The target is ketohydroxyglutarate aldolase from Chryseobacterium.

Target sequence: MKSNIVLTINEMSIHKLDTIVDKLEELGMSVDNVFEFGVIIGTMESNDVGELKTIKEVDSFTVDAQISLPPSDENVQ

Starting nanobody (VHH), numbered sequentially along the chain: EVQLVESGGGLVQTGDSLRLSCAASGSTSIPLVMAWFRQAPGKQRELVARVNLDGGALYADFAKVRFTISRDTAKQTVYLQMSSLRPEDTAVYYCAVIAGLSLYWGQGTQVTVSS

Here is the predicted structure of the unmutated complex.
């Protein structure tokens, strides 16, 4: 199961976004957007999302892709 | 589609304060990140500050002491409190938000600081 992630990068690390993207990809994130004000959007396996806590450069992240997925008339099984 | 409406710009004197506001409407998602940028004539647009949903903020170096970003999530509004304004702060200030998985921009509000 994949999760959409919106994460922010702390101030001291904003100058090294390329390095941070490489780290995220190594952890299994498919990076969709990188914004130079320190926002990165991507997807990764839900079970792997906890790995984001190991990256000191990450200021915060929002897990639940459901912020952009409308509910359907069916449950995902 | 998200629409962003900036307000609060104007002509002020060096040392004055201004508070900019930007209200987001039309979004089906709560803005996750809200930000202010500025662009002075002949220069590239630059980040002033951004604020996360949890209130965590990042500031450009020039803004750290003199500017404060904040948000009111219930109103989907971001503010920029600018203090001790200088002529070099003269620029068009743009609101930007991340809502859902997209970045949206406002039309900008002019701030002019005279000596």
């Amino acid at each position: 199961m994949k999760s959409n992630i919106v994460l922010t990068i702390n101030e001291m690390s904003i100058h090294k976004l390329d390095t941070i993207v490489d780290k995220l990809e190594e952890l299994g994130m498919s990076v969709d957007n990188v914004f130079e004000f320190g926002v990165i959007i991507g997807t990764m396996e839900s079970n792997d999302v906890g790995e984001l806590k190991t990256i000191k450069e990450v200021d915060s992240f929002t897990v639940d892709a459901q912020i952009s997925l409308p509910p359907s008339d069916e449950n995902v099984q | 589609e998200v629409q962003l409406v900036e307000s609060g710009g104007g002509l002020v004197q060096t040392g004055d304060s201004l508070r900019l506001s930007c209200a987001a409407s039309g979004s089906t998602s709560i803005p996750l990140v809200m930000a202010w940028f500025r662009q002075a004539p002949g220069k590239q647009r630059e980040l002033v500050a951004r604020v996360n949903l949890d209130g965590g903020a990042l500031y450009a170096d020039f803004a750290k002491v003199r500017f404060t970003i904040s948000r009111d999530t219930a109103k989907q509004t971001v503010y920029l409190q600018m203090s001790s304004l200088r002529p070099e702060d003269t620029a068009v200030y743009y609101c930007a938000v991340i809502a859902g998985l997209s970045l949206y921009w406002g039309q900008g509000t002019q701030v002019t600081v005279s000596s």

All structures and outcomes here are computed predictions, and none comes from a binding experiment.

## Variant 1: S29F and L103W

Together, S29F and L103W are predicted to be strongly deleterious. In the starting design, which is the first parent, S29 of CDR1 has no steady partner, while L103 of CDR3 lies against target F35 and F37. The model cannot place the variant with confidence. Tryptophan may be too bulky beside those rings, but its effect cannot be separated from that of S29F.

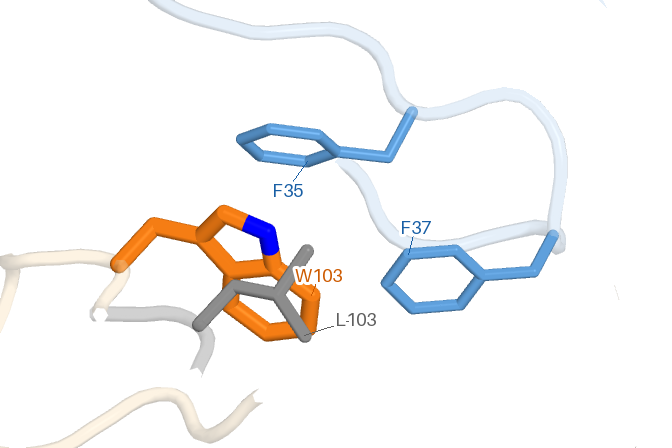
L103W beside target F35 and F37, with the old side chain in gray, the new one in orange and target residues in blue. Throughout, dashed lines are the polar contacts of just the one model drawn; only those that persist from model to model count as bonds in the text.

## Variant 2: L58P

L58P makes the nanobody far less likely to bind, by the model. The parent's CDR2 leucine rests on E11 and I14 in a target helix, whereas the variant has no reliable binding position. Proline shortens the nonpolar reach and restricts the backbone, and either could be responsible.

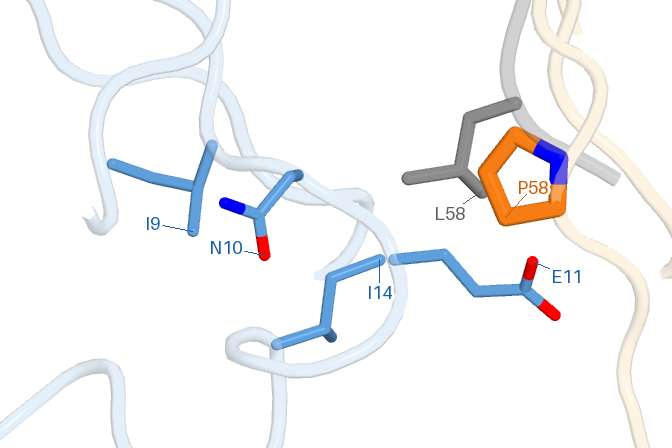
L58P near target I9, N10, E11 and I14.

## Variant 3: S29Y, L32I and G56T

The combination of S29Y, L32I and G56T is predicted to stabilize the complex greatly. In CDR1, Y29 packs against target Q66 and I67, where serine had no lasting contact. I32 keeps leucine's contacts with target V6 and T62 and adds A65 and I67. In CDR2, T56 reaches target D59 and S60, which glycine did not engage.

Unchanged residues join in: binder I30 gains packing and a backbone hydrogen bond with target I67, and binder D54 bonds to target S60. CDR1 now appears to secure a target loop, although this variant alone cannot apportion the credit. It becomes the parent.

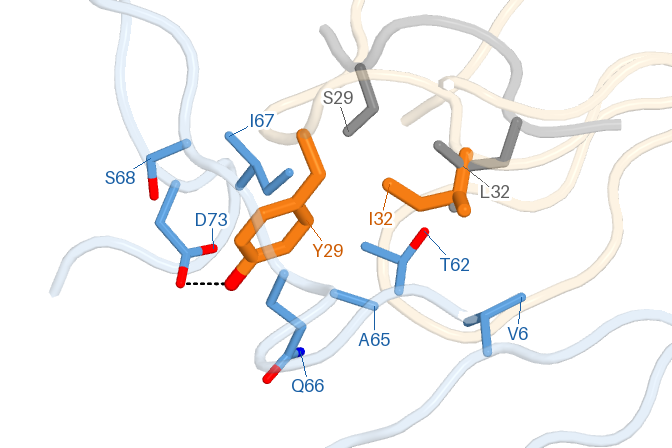
L32I and S29Y with target residues including V6, T62, A65, Q66 and I67.

## Variant 4: Y29V, I30L and Y59V

Introducing Y29V, I30L and Y59V is predicted to be deleterious. Neither V29 nor L30 holds on to the target, so packing on target Q66, I67 and L69 disappears, along with the backbone bond to I67. Binder position 59 only grazes target E11 before and after, which points to the CDR1 substitutions as the likelier cause.

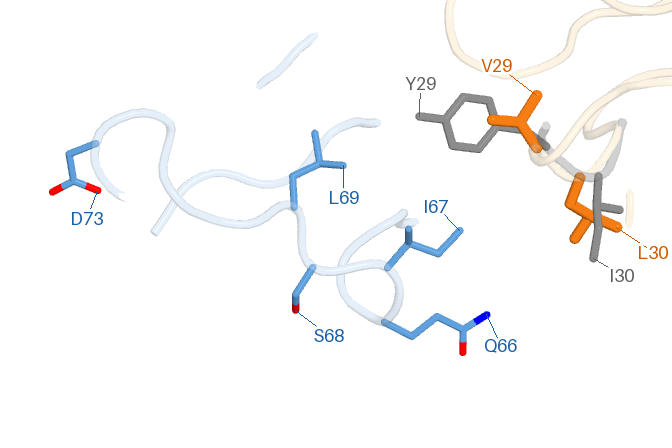
Y29V and I30L beside target Q66, I67, S68 and L69.

## Variant 5: R50G

On its own, R50G is predicted to destabilize the complex severely. This CDR2 arginine packs against target T8 and F37, hydrogen bonds to the backbone of I9 and forms a salt bridge with D59. Glycine supplies neither the long aliphatic stem nor the charged tip, and their loss probably explains why no dependable docked structure emerges.

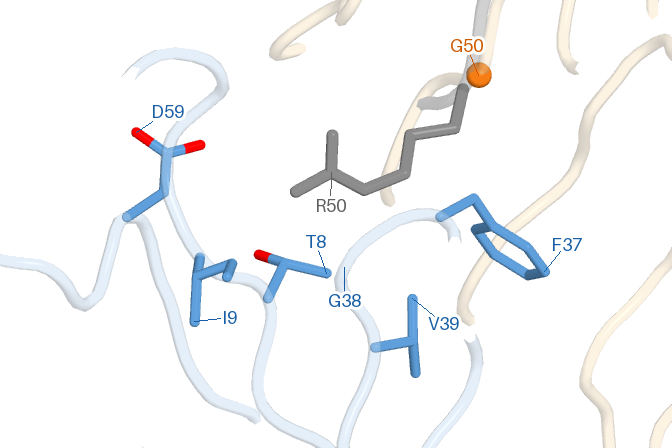
R50G with target residues including T8, I9, F37 and D59.

## Variant 6: Y59A and L103H

With Y59A and L103H, the model finds binding much less likely. A59 brushes target E11 as tyrosine did, but H103 keeps target F35 and loses F37. Binder D54 and T56 also let go of target S60. A polar imidazole may suit the phenylalanine patch less well than leucine, though Y59A could contribute.

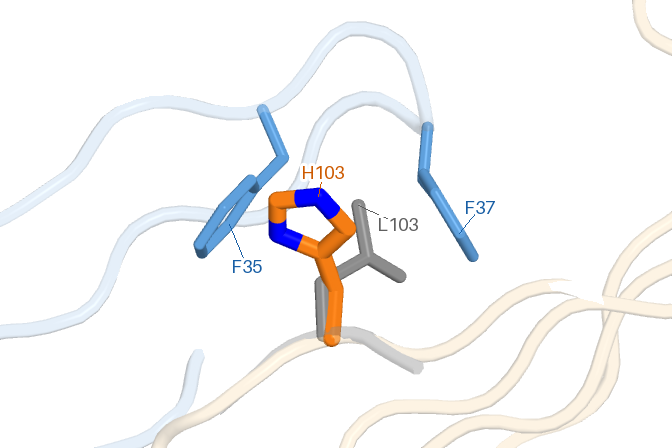
L103H next to target F35 and F37.

## Variant 7: I32V and I98P

Pairing I32V with I98P is predicted to be highly deleterious. The shorter V32 retains target V6 and T62 but gives up A65 and I67. In CDR3, I98 spans target V6, F35, V39 and I41, of which proline reaches only V6. The nanobody shifts, and its I30 loses the backbone bond to target I67. Both substitutions trim side chains that cover nonpolar surface, a plausible reason for the result.

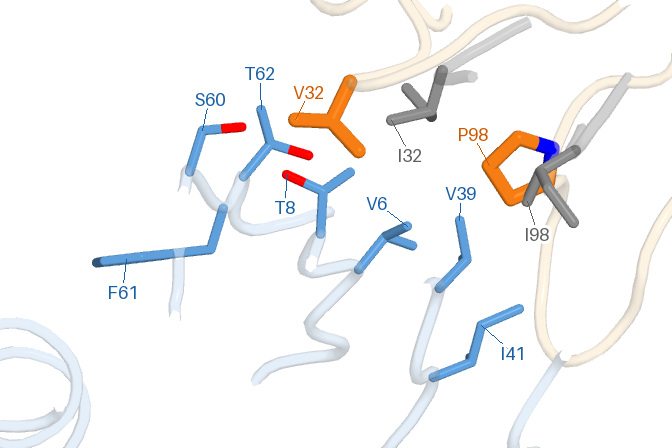
I32V and I98P with target residues including V6, V39, I41 and T62.

## Variant 8: N52K and I98L

N52K with I98L is predicted to destabilize the complex markedly. In CDR2, K52 still contacts target T8 and S60, trading asparagine's hydrogen bond to T8 for a salt bridge with D59. L98 keeps only target I41 from the patch that isoleucine covered. Leucine and isoleucine are isomers, so branching may matter here, but the lysine could also be at fault.

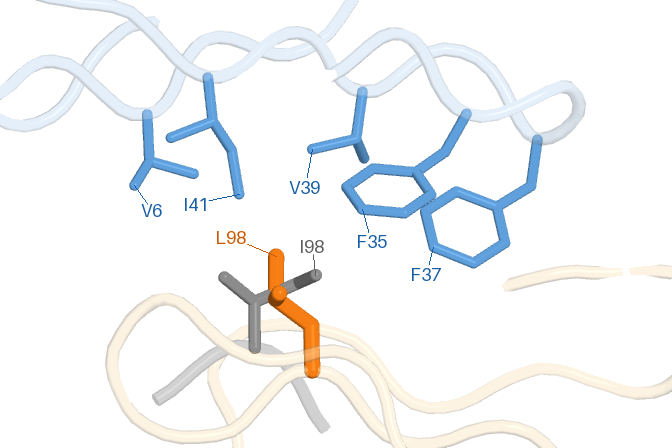
I98L facing target V6, F35, F37, V39 and I41.

## Variant 9: I32Y

The single substitution I32Y leaves the nanobody far less likely to bind, according to the model. Tyrosine keeps target V6 and T62 and adds hydrogen bonds to S60 and the backbone of F61, but abandons A65 and I67. The backbone bond from binder I30 to target I67 also goes, as do the contacts of D54 and T56 with target S60. The larger ring seems to make its new bonds at its neighbors' expense.

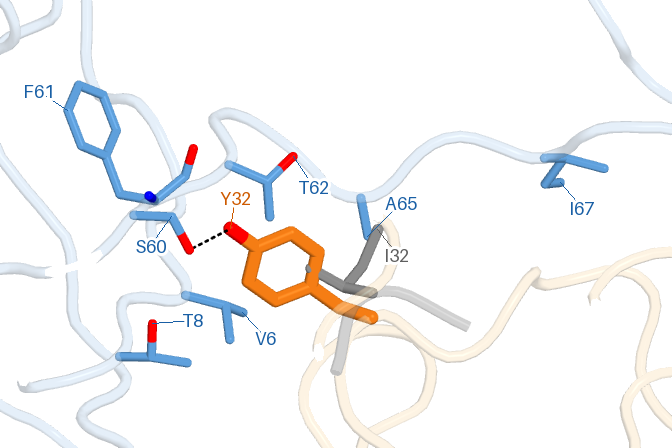
I32Y among target V6, S60, F61, T62, A65 and I67.

## Variant 10: L58V, Y59N and L101P

A strongly deleterious effect is predicted for L58V, Y59N and L101P. V58 holds target E11 but loses N10 and I14, while position 59 remains marginal. In CDR3, L101 nestles against target N4, I41 and Q66, whereas proline merely skims N33 and I41. Binder R50 also loses its salt bridge. Replacing both leucines with shorter residues probably loosens separate parts of the interface at once.

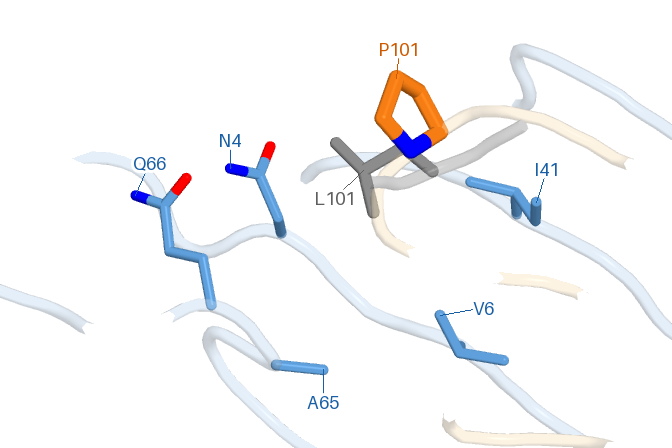
L101P near target N4, V6, I41, A65 and Q66.

## Variant 11: T28G, T56K and L103A

Combining T28G, T56K and L103A is predicted to destabilize the complex greatly. G28 preserves the CDR1 bond to target L69, which needs only backbone atoms. K56 gains a salt bridge with target D59 but leaves S60, and A103 reaches target F35 without F37. The new charge pair apparently fails to offset the lost packing.

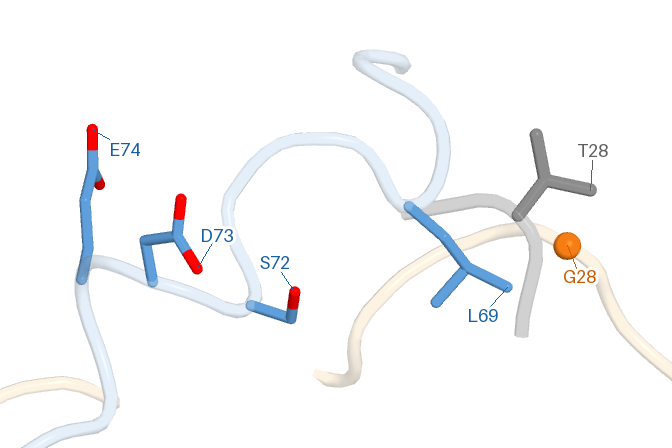
T28G with target L69, S72, D73 and E74.

## Variant 12: Y29S

The reversion Y29S is predicted to be deleterious. Serine does not replace the ring's packing on target Q66 and I67. The loss spreads, as binder I32 parts from target I67, and binder D54 and T56 from target S60. This variant isolates the tyrosine's contribution and suggests that it helps seat the surrounding interface.

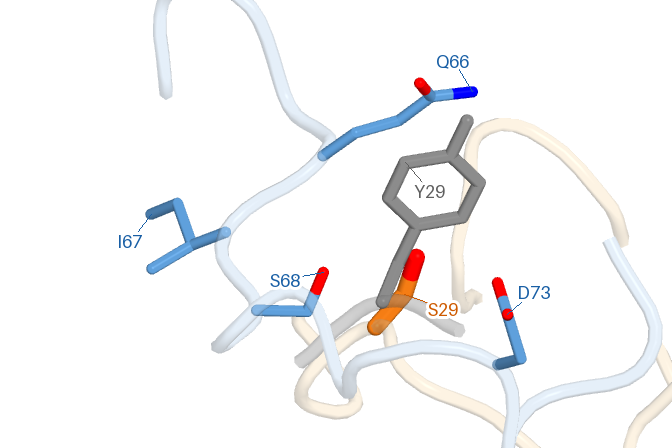
Y29S beside target Q66, I67, S68 and D73.

## Variant 13: T28S, Y59W and G100M

Taken together, T28S, Y59W and G100M are predicted to be neutral. S28 maintains the backbone bond to target L69. Like the residues they replace, W59 and M100 make only glancing contact with target E11 and Q66, respectively. The added bulk seems to find little to grip, and the parent is retained.

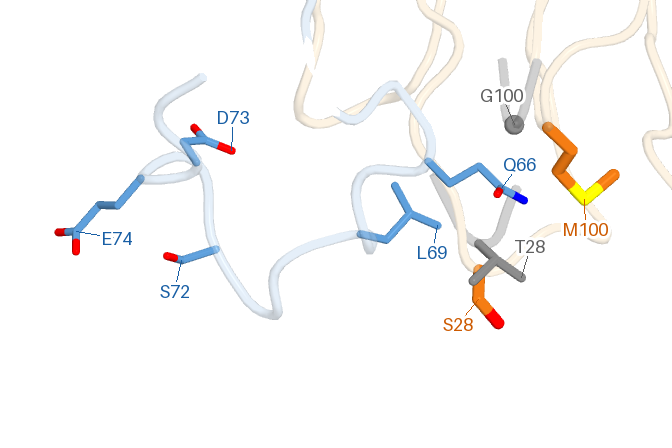
T28S and G100M with target residues including Q66 and L69.

## Variant 14: N52Y

By the model, N52Y makes binding much less likely. Asparagine hydrogen bonds to target T8 and S60. Tyrosine instead bonds to target T62 and spreads across T8, S60, F61 and T62, while binder R50 loses target F37 and binder T56 loses target S60. A compact polar residue appears to fit better, even though the ring touches more of the target.

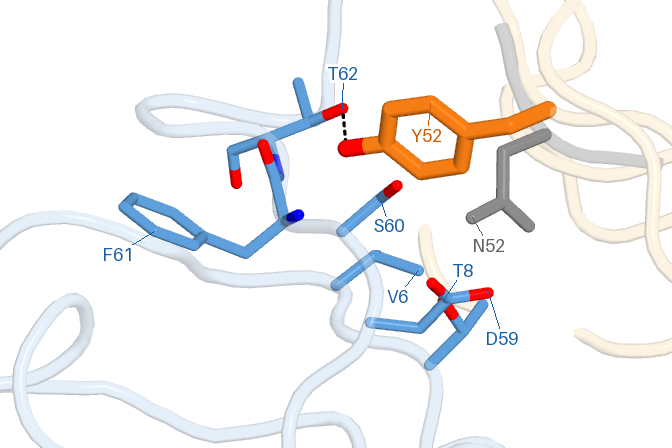
N52Y among target T8, D59, S60, F61 and T62.

## Variant 15: A57T

A57T is predicted to be beneficial. Neither alanine nor threonine at this CDR2 position makes a persistent target contact, and the only change elsewhere is that binder L58 leaves target N10. The contacts therefore do not explain the gain, although a beta-branched residue might steady the local backbone. This variant becomes the parent.

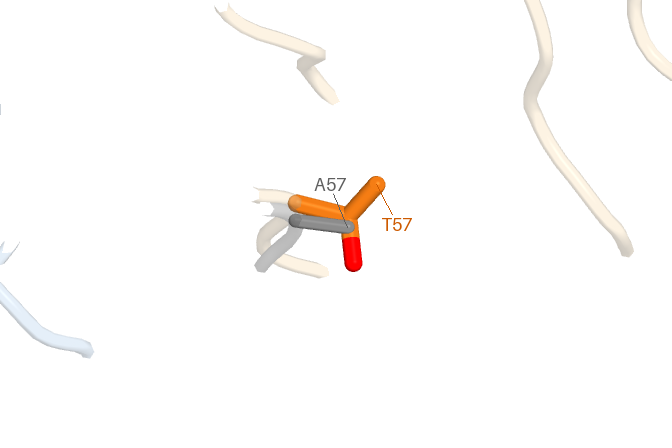
A57T, with no target residue near enough to be shown.

## Variant 16: Y29L, L58T and L101H

The set Y29L, L58T and L101H is predicted to destabilize the complex severely. In the parent, Y29 lies on target Q66 and I67, L58 on target E11 and I14, and L101 on target N4, I41 and Q66. The variant cannot be placed reliably. Losing an aromatic ring while turning both leucines polar may remove too much packing, but no single cause can be assigned.

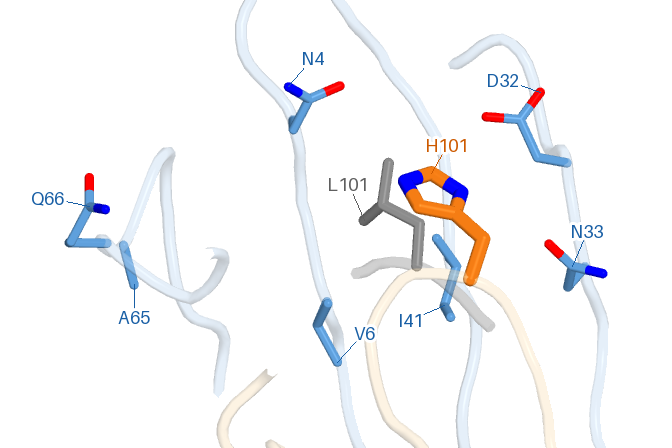
L101H with target residues including N4, N33, I41 and Q66.

## Variant 17: T28D, Y29W and L103P

A nanobody carrying T28D, Y29W and L103P is far less likely to bind, by the model. D28 keeps the backbone bond to target L69, and W29 adds target S68 to tyrosine's partners. P103, however, loses target F37, and binder I30 no longer packs against target I67. Histidine and alanine at position 103 lost the same phenylalanine, making proline a reasonable suspect.

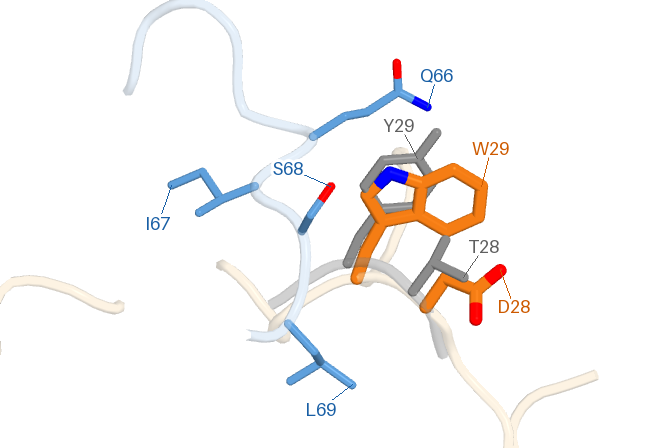
Y29W and T28D along target Q66, I67, S68 and L69.

## Variant 18: A99V and G100D

Jointly, A99V and G100D are predicted to stabilize the complex. Position 99 in CDR3 has no steady target contact with either residue. D100 turns glycine's faint contact with target Q66 into a hydrogen bond, a natural role for a carboxylate near a glutamine. That bond is a plausible source of the gain, though valine may help indirectly. Both substitutions are kept.

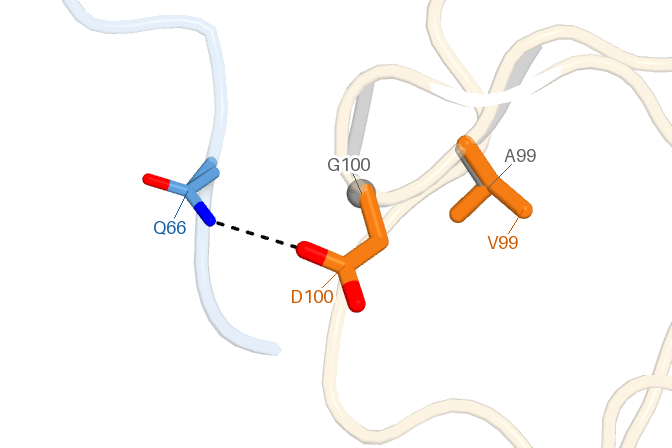
G100D and A99V near target Q66.

## What the target favors

Variant 18 is the best design overall. It carries S29Y, L32I, G56T, A57T, A99V and G100D, has a confidently modelled interface, and is predicted to be far more likely to bind than the starting nanobody.

Final sequence: EVQLVESGGGLVQTGDSLRLSCAASGSTYIPIVMAWFRQAPGKQRELVARVNLDGTTLYADFAKVRFTISRDTAKQTVYLQMSSLRPEDTAVYYCAVIVDLSLYWGQGTQVTVSS

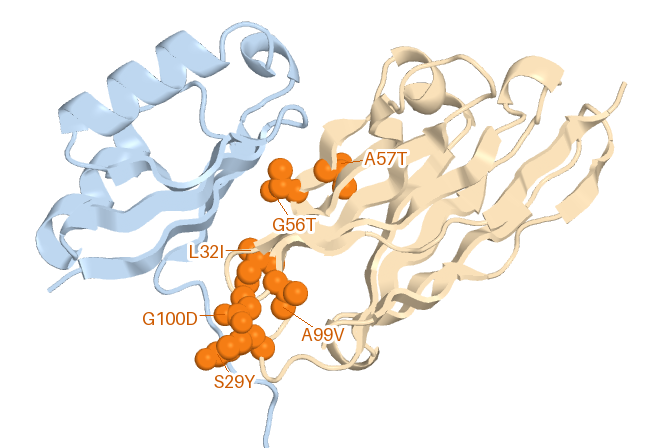
The whole final complex, with the target in pale blue, the binder in pale orange and side chains that differ from the start as orange spheres.

The predictions favor aliphatic cover for the target's nonpolar patch of V6, F35, F37, V39 and I41, supplied by binder I32, I98, L101 and L103, with L58 resting on the target helix. Along the target loop from A65 to L69, they favor tyrosine at binder position 29 and backbone hydrogen bonds from positions 28 and 30.

In the polar region around target T8, D59 and S60, the model prefers arginine at binder position 50 and compact polar residues such as N52, D54 and T56. It also favors T57, for no evident reason at the interface, and V99 together with D100, which bonds to target Q66.

The predictions argue against removing binder R50 or Y29, placing tyrosine at 32 or 52, or introducing proline at 58. The replacements tried for I98, L101 and L103 also fare poorly, though always alongside other substitutions. An added hydrogen bond or salt bridge is not predicted to help when it costs the packing already in place.